User: What surface does this nanobody cover on its target, a head-tail adaptor protein from Burkholderiales?
Target sequence: MMRSGDFNRRITIQVKQAGQDDLGQPLTSWVDVAAGVPAYLLASTGREYVNSGEEISKAQVSMRIRWRTDVTAAMRVLYDGGIFNIEAVLPDYAGRRYVDLACSVGANHG
Starting nanobody: QVQLQESGGGLVQAGGSLRLSCAASGSNVKDYAMGWYRQAPGKQREFVAISVSTIEKYAGSVKGRFTISRDNAKNTVYLQMNSLEPEDTAVYYCNVNNRRNDYWGQGTQVTVSA

The two are predicted to dock like this:
Amino acid sequence: MMRSGDFNRRITIQVKQAGQDDLGQPLTSWVDVAAGVPAYLLASTGREYVNSGEEISKAQVSMRIRWRTDVTAAMRVLYDGGIFNIEAVLPDYAGRRYVDLACSVGANHG
Amino acid sequence: QVQLQESGGGLVQAGGSLRLSCAASGSNVKDYAMGWYRQAPGKQREFVAISVSTIEKYAGSVKGRFTISRDNAKNTVYLQMNSLEPEDTAVYYCNVNNRRNDYWGQGTQVTVSA
């Protein structure tokens, strides 16, 4: 079991908002769902996740946060200047102590 | 695939209220972001409100007057529009999205007369 002190990183969780800029061009902006969330970052084995539609993405890092039910794979994570796409949300149902976010790095192109 | 059907638009006098509905079919959208956008003639489409999980956010111009809600059992998102003003006149579009796909409805006209 991981200890409380292992949650020593801070992440921001965001959701996409569609829109247009002042020039009428399509604009995607990302709004905060939660900021400063304590997280434990774990290396991942690159497990593949198939998203609805077509994309195959590999998780490159797992981010463990305290138990909560409001995070979905429609969201992304900002951490240390980088963008991490949530490919899967993996709750600890047995213990209800944490949720693991299986994330890809740089796959934000898709 | 997700298909969206908006309803509830119409003509209303200033100060009045309307409730828009957007029913999704084809897939469960419980974990998707659902929102409302609007476009007046000759203007760009603008954000109105978004609901994702337990989180709701609003454009500043509608905050306090509009309320987004969702009924996951009916796979439906709602927009309650109160204290309507002529400037709220627009086609209102429902949007459902994940990071890779956006789904849009055909829109419903809301017209607010002075």
């Amino acid at each position: 079991m991981m200890r409380s002190g292992d949650f020593n990183r801070r992440i921001t969780i965001q959701v996409k908002q569609a829109g247009q800029d002042d020039l009428g061009q399509p604009l995607t902006s990302w709004v905060d769902v939660a900021a400063g969330v304590p997280a434990y970052l774990l290396a991942s084995t690159g497990r593949e996740y198939v998203n609805s539609g077509e994309e195959i993405s590999k998780a490159q890092v797992s981010m463990r946060i305290r138990w909560r039910t409001d995070v979905t794979a429609a969201m992304r994570v900002l951490y240390d200047g980088g963008i991490f796409n949530i490919e899967a949300v993996l709750p600890d149902y047995a213990g209800r102590r944490y949720v693991d976010l299986a994330c890809s790095v740089g796959a934000n192109h898709g | 695939q997700v298909q969206l059907q908006e309803s509830g638009g119409g003509l209303v006098q200033a100060g009045g209220s309307l409730r828009l509905s957007c029913a999704a079919s084809g897939s469960n959208v419980k974990d998707y972001a659902m929102g409302w956008y609007r476009q007046a003639p000759g203007k760009q489409r603008e954000f109105v409100a978004i609901s994702v999980s337990t989180i709701e956010k609003y454009a500043g111009s509608v905050k306090g007057r509009f309320t987004i809600s969702r009924d996951n059992a009916k796979n439906t998102v709602y927009l309650q529009m109160n204290s309507l003003e002529p400037e709220d006149t627009a086609v209102y579009y429902c949007n459902v999205n994940n990071r890779r796909n956006d789904y849009w409805g055909q829109g419903t006209q809301v017209t607010v007369s002075a």

Advisor: It lies across the target's V15–Q20 and W30–V33 strands, the loop from D70 to M75, and the stretch from N85 to E87. All structures and binding effects here are computed, and none of these binders has been made or tested. Numbering runs sequentially along each chain rather than by an antibody scheme. Each variant is compared with the parent, the best design up to that point.

User: What does D31E+T54P+I55E+R99H do? Binder D31 hydrogen-bonds to target T72 through its backbone, T54 grazes D70, and I55 rests on V33. R99 lies against target W30, A74 and N85, bonds to the A73 and I86 backbones, and forms a salt bridge with E87.

Advisor: Computed binding goes down, and the variant cannot be placed reliably. Histidine lacks arginine's reach, and glutamate puts charge beside a hydrophobic valine, but four simultaneous substitutions leave the cause open.

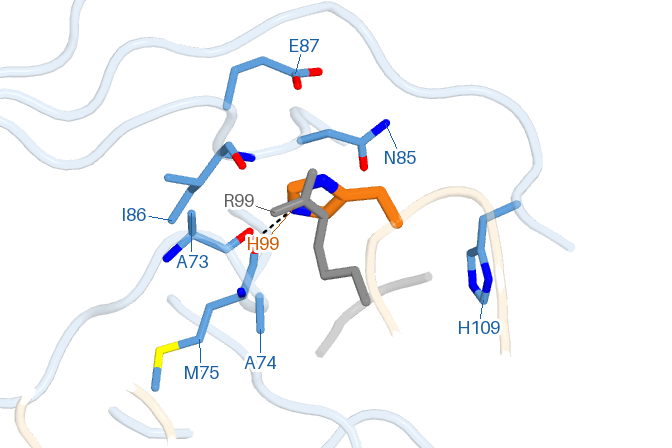
R99H near target A73, I86 and E87, with the old side chain gray, the new one orange and target residues blue. Throughout, dashed lines are the polar contacts of just the one model drawn; the text follows the consensus of the predictions, so the two can differ.

User: And N97Q, in CDR3, where the asparagine sits against target K16?

Advisor: It is a poorer predicted binder, with no dependable pose. Glutamine keeps the amide but adds a carbon, so space beside this strand may be tight.

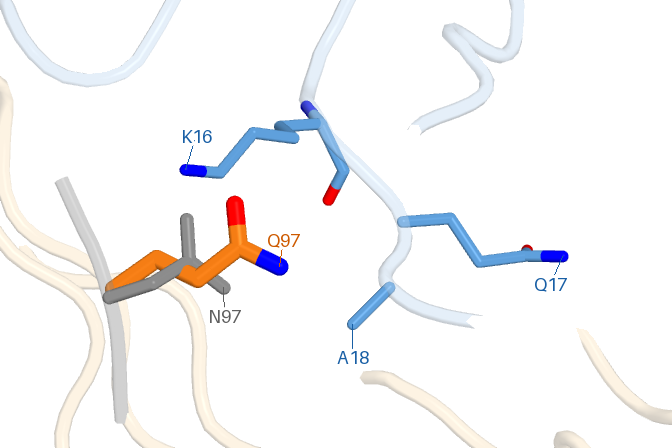
N97Q laid onto the parent's pose, beside target K16, Q17 and A18.

User: What about Y32T+A33W+R99K+R100F? Binder Y32 brushes target S52 and A33 brushes V15. R99 has the contacts above, while R100 touches N51 and G110, bonding to the latter's backbone.

Advisor: The set is predicted to weaken binding, and its placement is uncertain. It removes two arginines and puts tryptophan where only a methyl group sat; either could contribute.

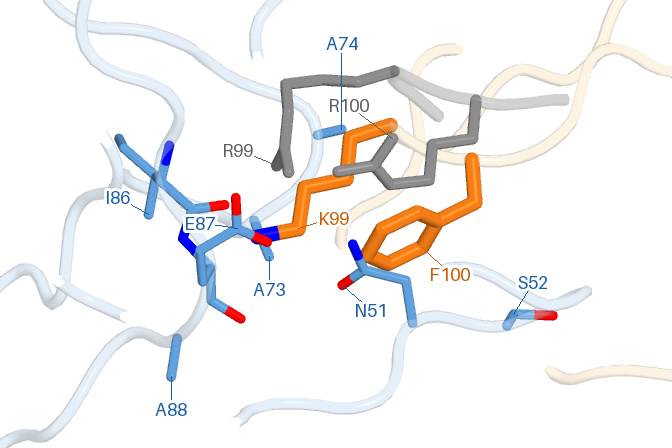
R99K and R100F overlaid on the parent's pose, near target N51, S52, I86 and E87.

User: N101 in CDR3 has no consistent contact with the target. How does N101F fare?

Advisor: Computed binding stays about level, and the starting design remains the parent. No trustworthy pose emerges, so there is no evidence that the ring finds a partner.

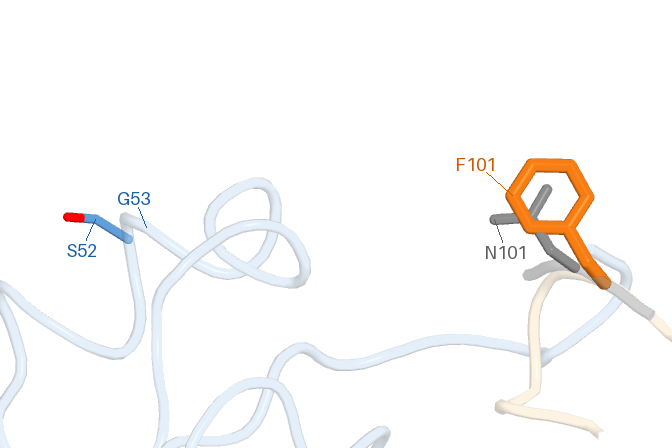
N101F with target S52 and G53.

User: In CDR2, V52 nestles against target V15 and M75. What happens with V52T?

Advisor: It is expected to hurt, and the binding geometry is unresolved. Threonine has nearly valine's shape but swaps a methyl for a hydroxyl, probably a poor match for two hydrophobic neighbours.

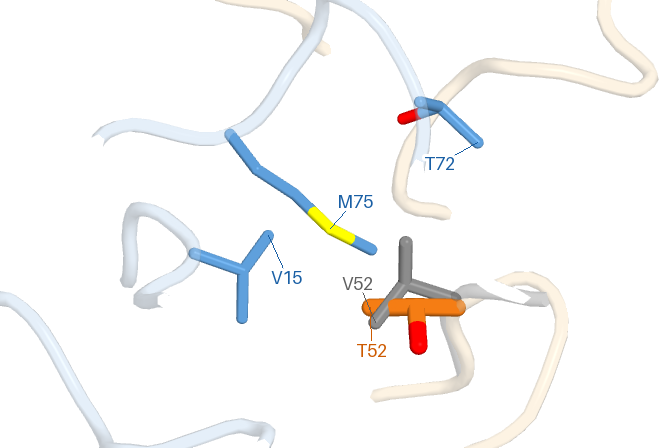
V52T superimposed on the parent's pose, among target V15, T72 and M75.

User: Nearby, I55 rests on target V33. What about I55W?

Advisor: This is a far better predicted binder, and it becomes the parent. Tryptophan reaches both V15 and V33, although binder K57 loses its hydrogen bond to the target's D32 backbone. The broad indole likely covers more of the hydrophobic patch spanning the two strands.

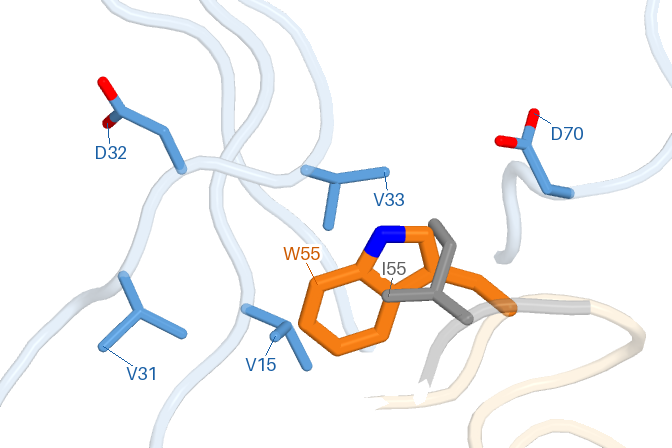
I55W beside target V15, V33 and D70.

User: How does R99K do alone? The arginine still touches target W30, A74 and N85, bonds to A73 and I86, and pairs with E87.

Advisor: Computed binding drops sharply, leaving no reliable pose. Lysine keeps the charge, but its single amino group may be unable to serve as many partners as arginine's guanidinium.

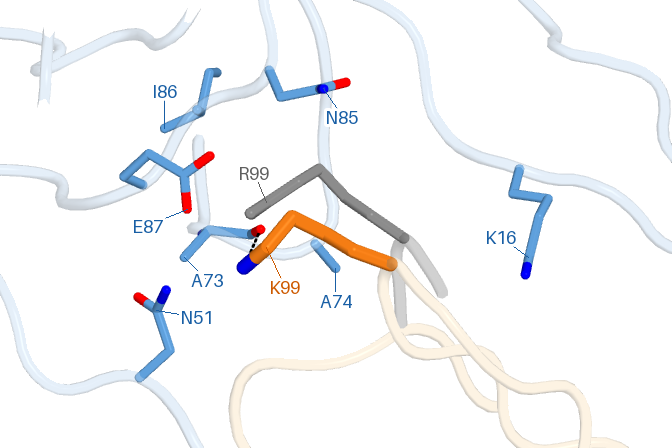
R99K near target A73, A74, N85, I86 and E87.

User: What does W55M do, given that the tryptophan spans target V15 and V33?

Advisor: It is predicted to weaken binding. Methionine keeps V33 but loses V15, which suggests that hydrophobicity alone is not enough and that breadth matters.

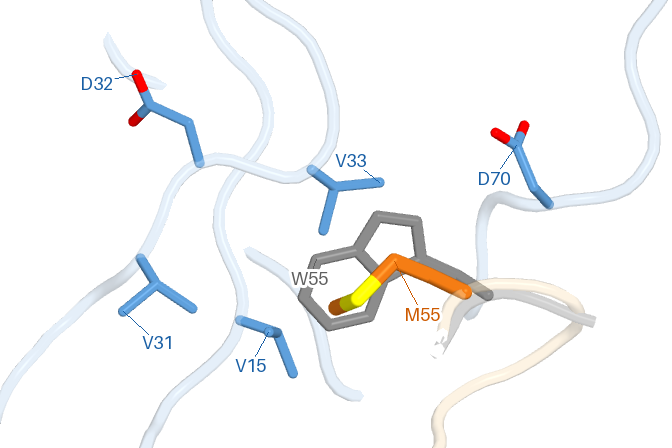
W55M with target V15 and V33.

User: Consider T54R+W55I+R99K+R100K. In this parent, T54 hydrogen-bonds to target T69, W55 covers both valines, R99 holds its network, and R100 only grazes K16.

Advisor: The result is a much poorer predicted binder that cannot be positioned with confidence. It undoes the favorable tryptophan and includes R99K, already costly alone, so little can be said about the other two substitutions.

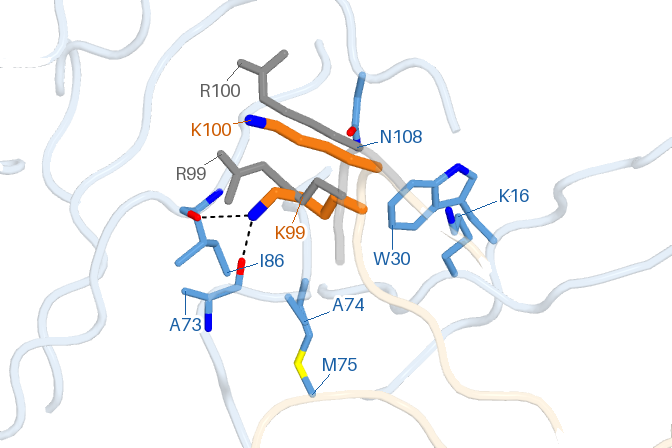
R99K and R100K near target K16, W30, A73 and I86.

User: And T54I by itself, replacing the threonine that bonds to target T69?

Advisor: It is expected to hurt badly. Isoleucine leans on D70 and makes no bond to T69. Elsewhere, binder Q44 gains a hydrogen bond to target D22, while R45 loses its backbone bond to Q20. This polar loop edge probably suits a hydroxyl better than a larger hydrocarbon.

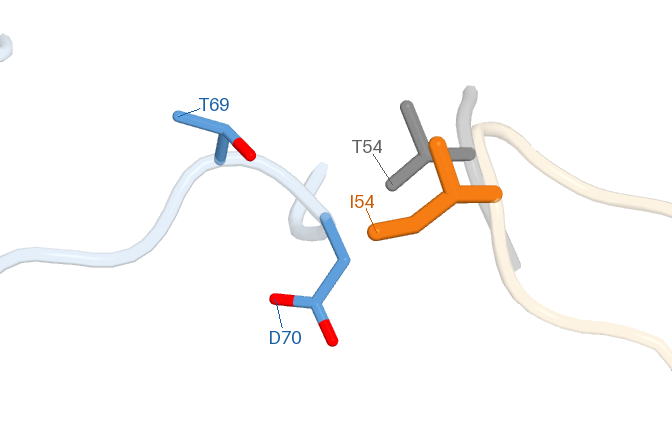
T54I beside target T69 and D70.

User: What about W55G, at the residue lying over target V15 and V33?

Advisor: Computed binding falls steeply, and no credible pose remains. Glycine offers nothing to cover the valines and may also loosen CDR2.

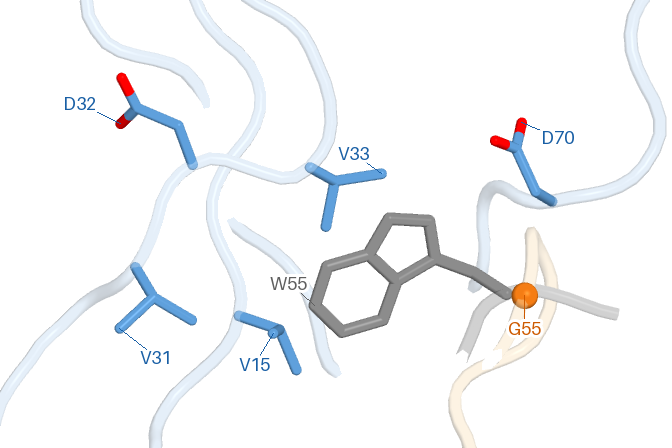
W55G laid onto the parent's pose, facing target V15 and V33.

User: R100 makes only glancing contact with target K16. How does R100Y compare?

Advisor: It is a poorer predicted binder. Tyrosine merely skims K16 and E87, while binder Q44 and R45 lose hydrogen bonds to target D21 and Q20. Those losses are distant, so the binder may shift slightly; the local contacts do not explain the result.

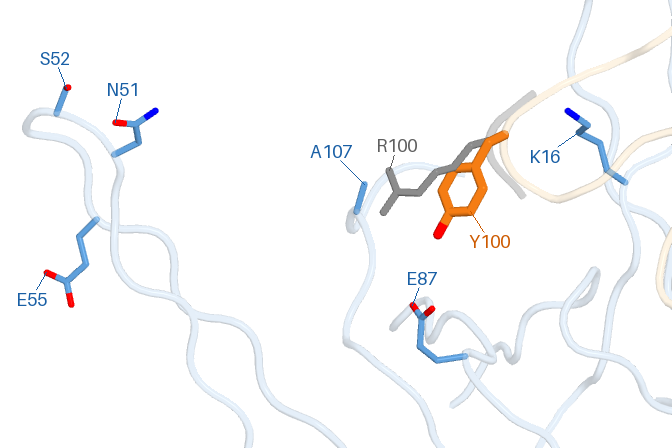
R100Y near target K16, E55 and E87.

User: S53 bonds to the target's T69 backbone and sits against D70. What does S53A do?

Advisor: It is predicted to strengthen binding and is carried forward. Alanine stays against D70, while binder T54 now packs against T69 and bonds to its backbone. Binder K57 gains a bond to target Q17, and N97 loses one to the K16 backbone. Removing the serine hydroxyl may let the neighbouring threonine settle closer to the loop.

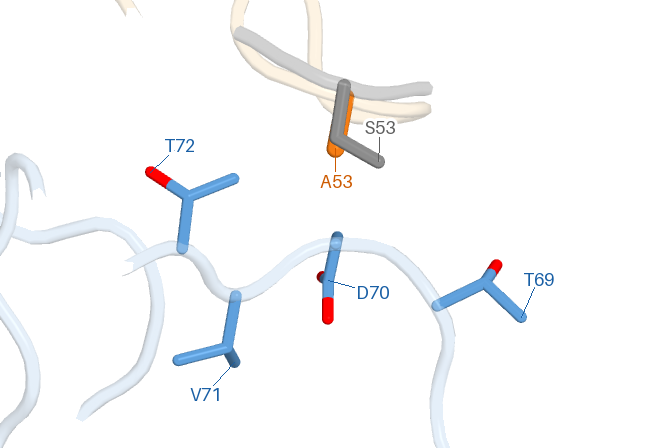
S53A with target T69, D70, V71 and T72.

User: How does R99K fare in this parent? Besides its earlier contacts, R99 here touches target M75 and bonds to K16 through its backbone.

Advisor: Computed binding goes down a long way. Lysine retains W30, A74, N85 and the bonds to A73 and I86, but loses M75, the K16 bond and the E87 salt bridge. Binder T54 gains a bond to the target's D70 backbone, and K57 loses its bond to Q17. In this setting, lysine appears to reproduce only part of arginine's network.

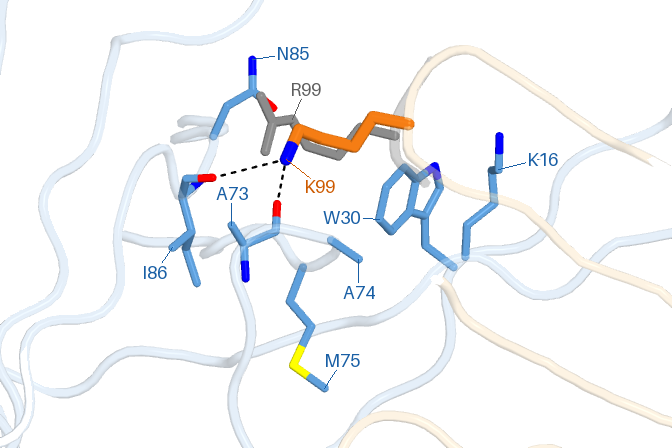
R99K among target K16, W30, A73, M75 and I86.

User: What about N28D+Y32W+R99K+R100K? Binder N28 has no regular partner, Y32 brushes target A74, R99 holds the network just described, and R100 brushes K16.

Advisor: The combination is a better predicted binder, and all four substitutions enter the parent. D28 still has no partner, and W32 and K100 make the same light contacts as their predecessors. K99 keeps W30, N85 and the bonds to A73 and I86, without the E87 salt bridge. Binder R45 gains packing against target Q20, while D102 loses its salt bridge to K16. These contacts do not explain the gain, and no single substitution can be credited. Since R99K alone is costly, its effect probably depends on its neighbours or is outweighed by them.

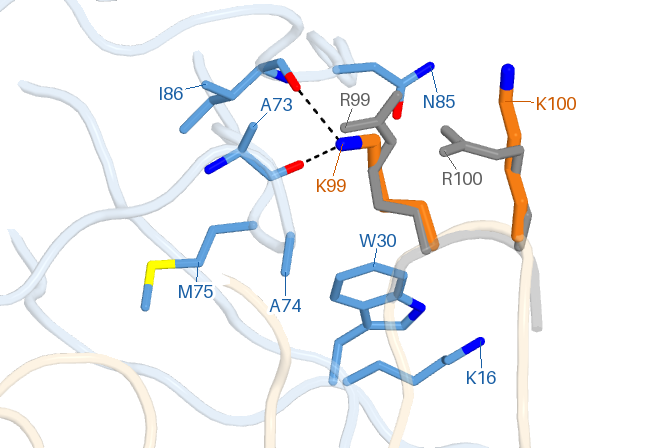
R99K and R100K near target K16, W30, N85 and I86.

User: E56 in CDR2 has no lasting contact with the target. What does E56K do?

Advisor: Computed binding is essentially unchanged, so the parent stays. Lysine finds no partner either, which likely explains why reversing the charge matters so little.

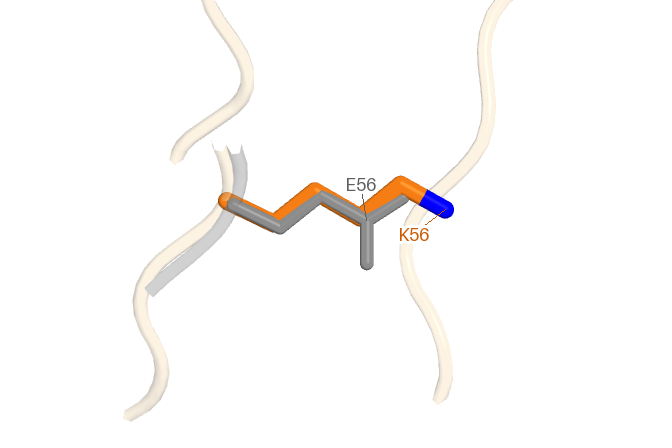
E56K, with no target residue close enough to be drawn.

User: And N95S, where the asparagine lightly touches target A18?

Advisor: It is expected neither to help nor to hurt, and is not kept. Serine also just reaches A18. Binder N97 and D102 regain their hydrogen bond and salt bridge to target K16, and contact with A74 passes from binder N98 to K99. The rearrangement brings no clear net benefit.

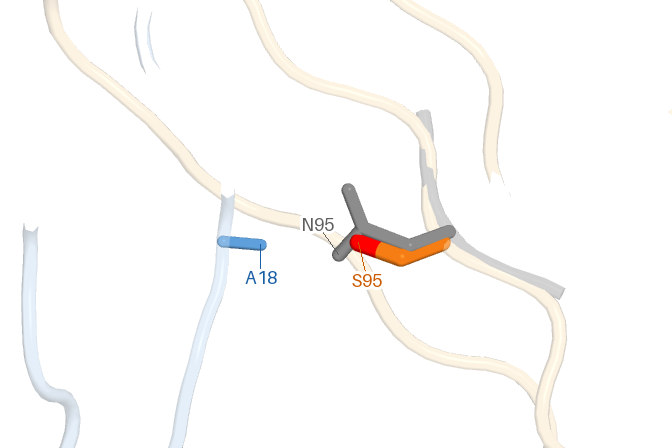
N95S beside target A18.

User: What happens with D31W+W55F+K57T+N97E? Binder D31 touches and bonds to target T72, W55 spans V15 and V33, K57 skims Q17 and V31, and N97 lies against K16.

Advisor: The set is predicted to weaken binding greatly, and its pose is unreliable. Shrinking residue 55 and lengthening residue 97 both echo earlier single substitutions that hurt, though neither is isolated here.

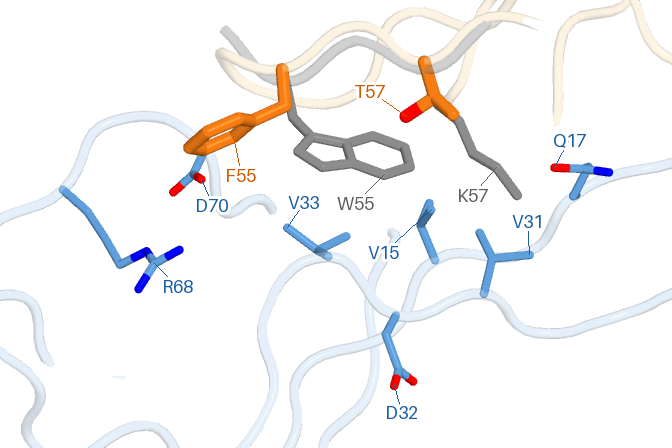
W55F and K57T overlaid on the parent's pose, near target V15, Q17, V31 and V33.

User: Which design is best overall, and what does this target want from a binder?

Advisor: The best carries N28D+Y32W+S53A+I55W+R99K+R100K. It is a far better predicted binder than the start, though its modelled interface is only moderately certain.
Final sequence: QVQLQESGGGLVQAGGSLRLSCAASGSDVKDWAMGWYRQAPGKQREFVAISVATWEKYAGSVKGRFTISRDNAKNTVYLQMNSLEPEDTAVYYCNVNNKKNDYWGQGTQVTVSA

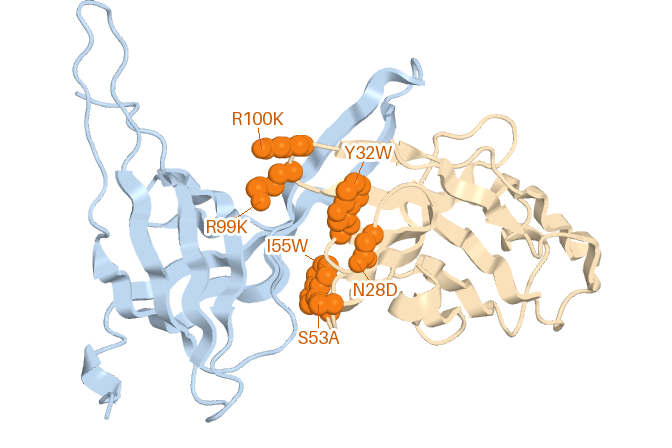
The whole final complex, with the target pale blue, the binder pale orange and side chains that differ from the start as orange spheres.

The predictions favor hydrophobic cover over target V15, V33 and M75, supplied by valine at binder position 52 and a broad tryptophan at 55. Along the target's T69–D70 edge, they favor a small alanine at 53 beside a hydrogen-bonding threonine at 54.

In CDR3, they favor a compact asparagine at 97 against target K16, and a long, positively charged side chain at 99 that lies against W30 and N85 and bonds to the A73 and I86 backbones. Arginine is the safer choice there, since lysine comes out ahead only alongside N28D+Y32W+R100K. Binder D31 holds target T72, while framework residues Y37, Q44, R45, F47 and W104 line the target from Q17 to D22, though none of these framework positions is varied.

The predictions argue against a polar residue at 52, isoleucine at 54, a smaller side chain at 55, glutamine at 97 and tyrosine at 100. The single substitutions at 56, 95 and 101 leave computed binding about where it was.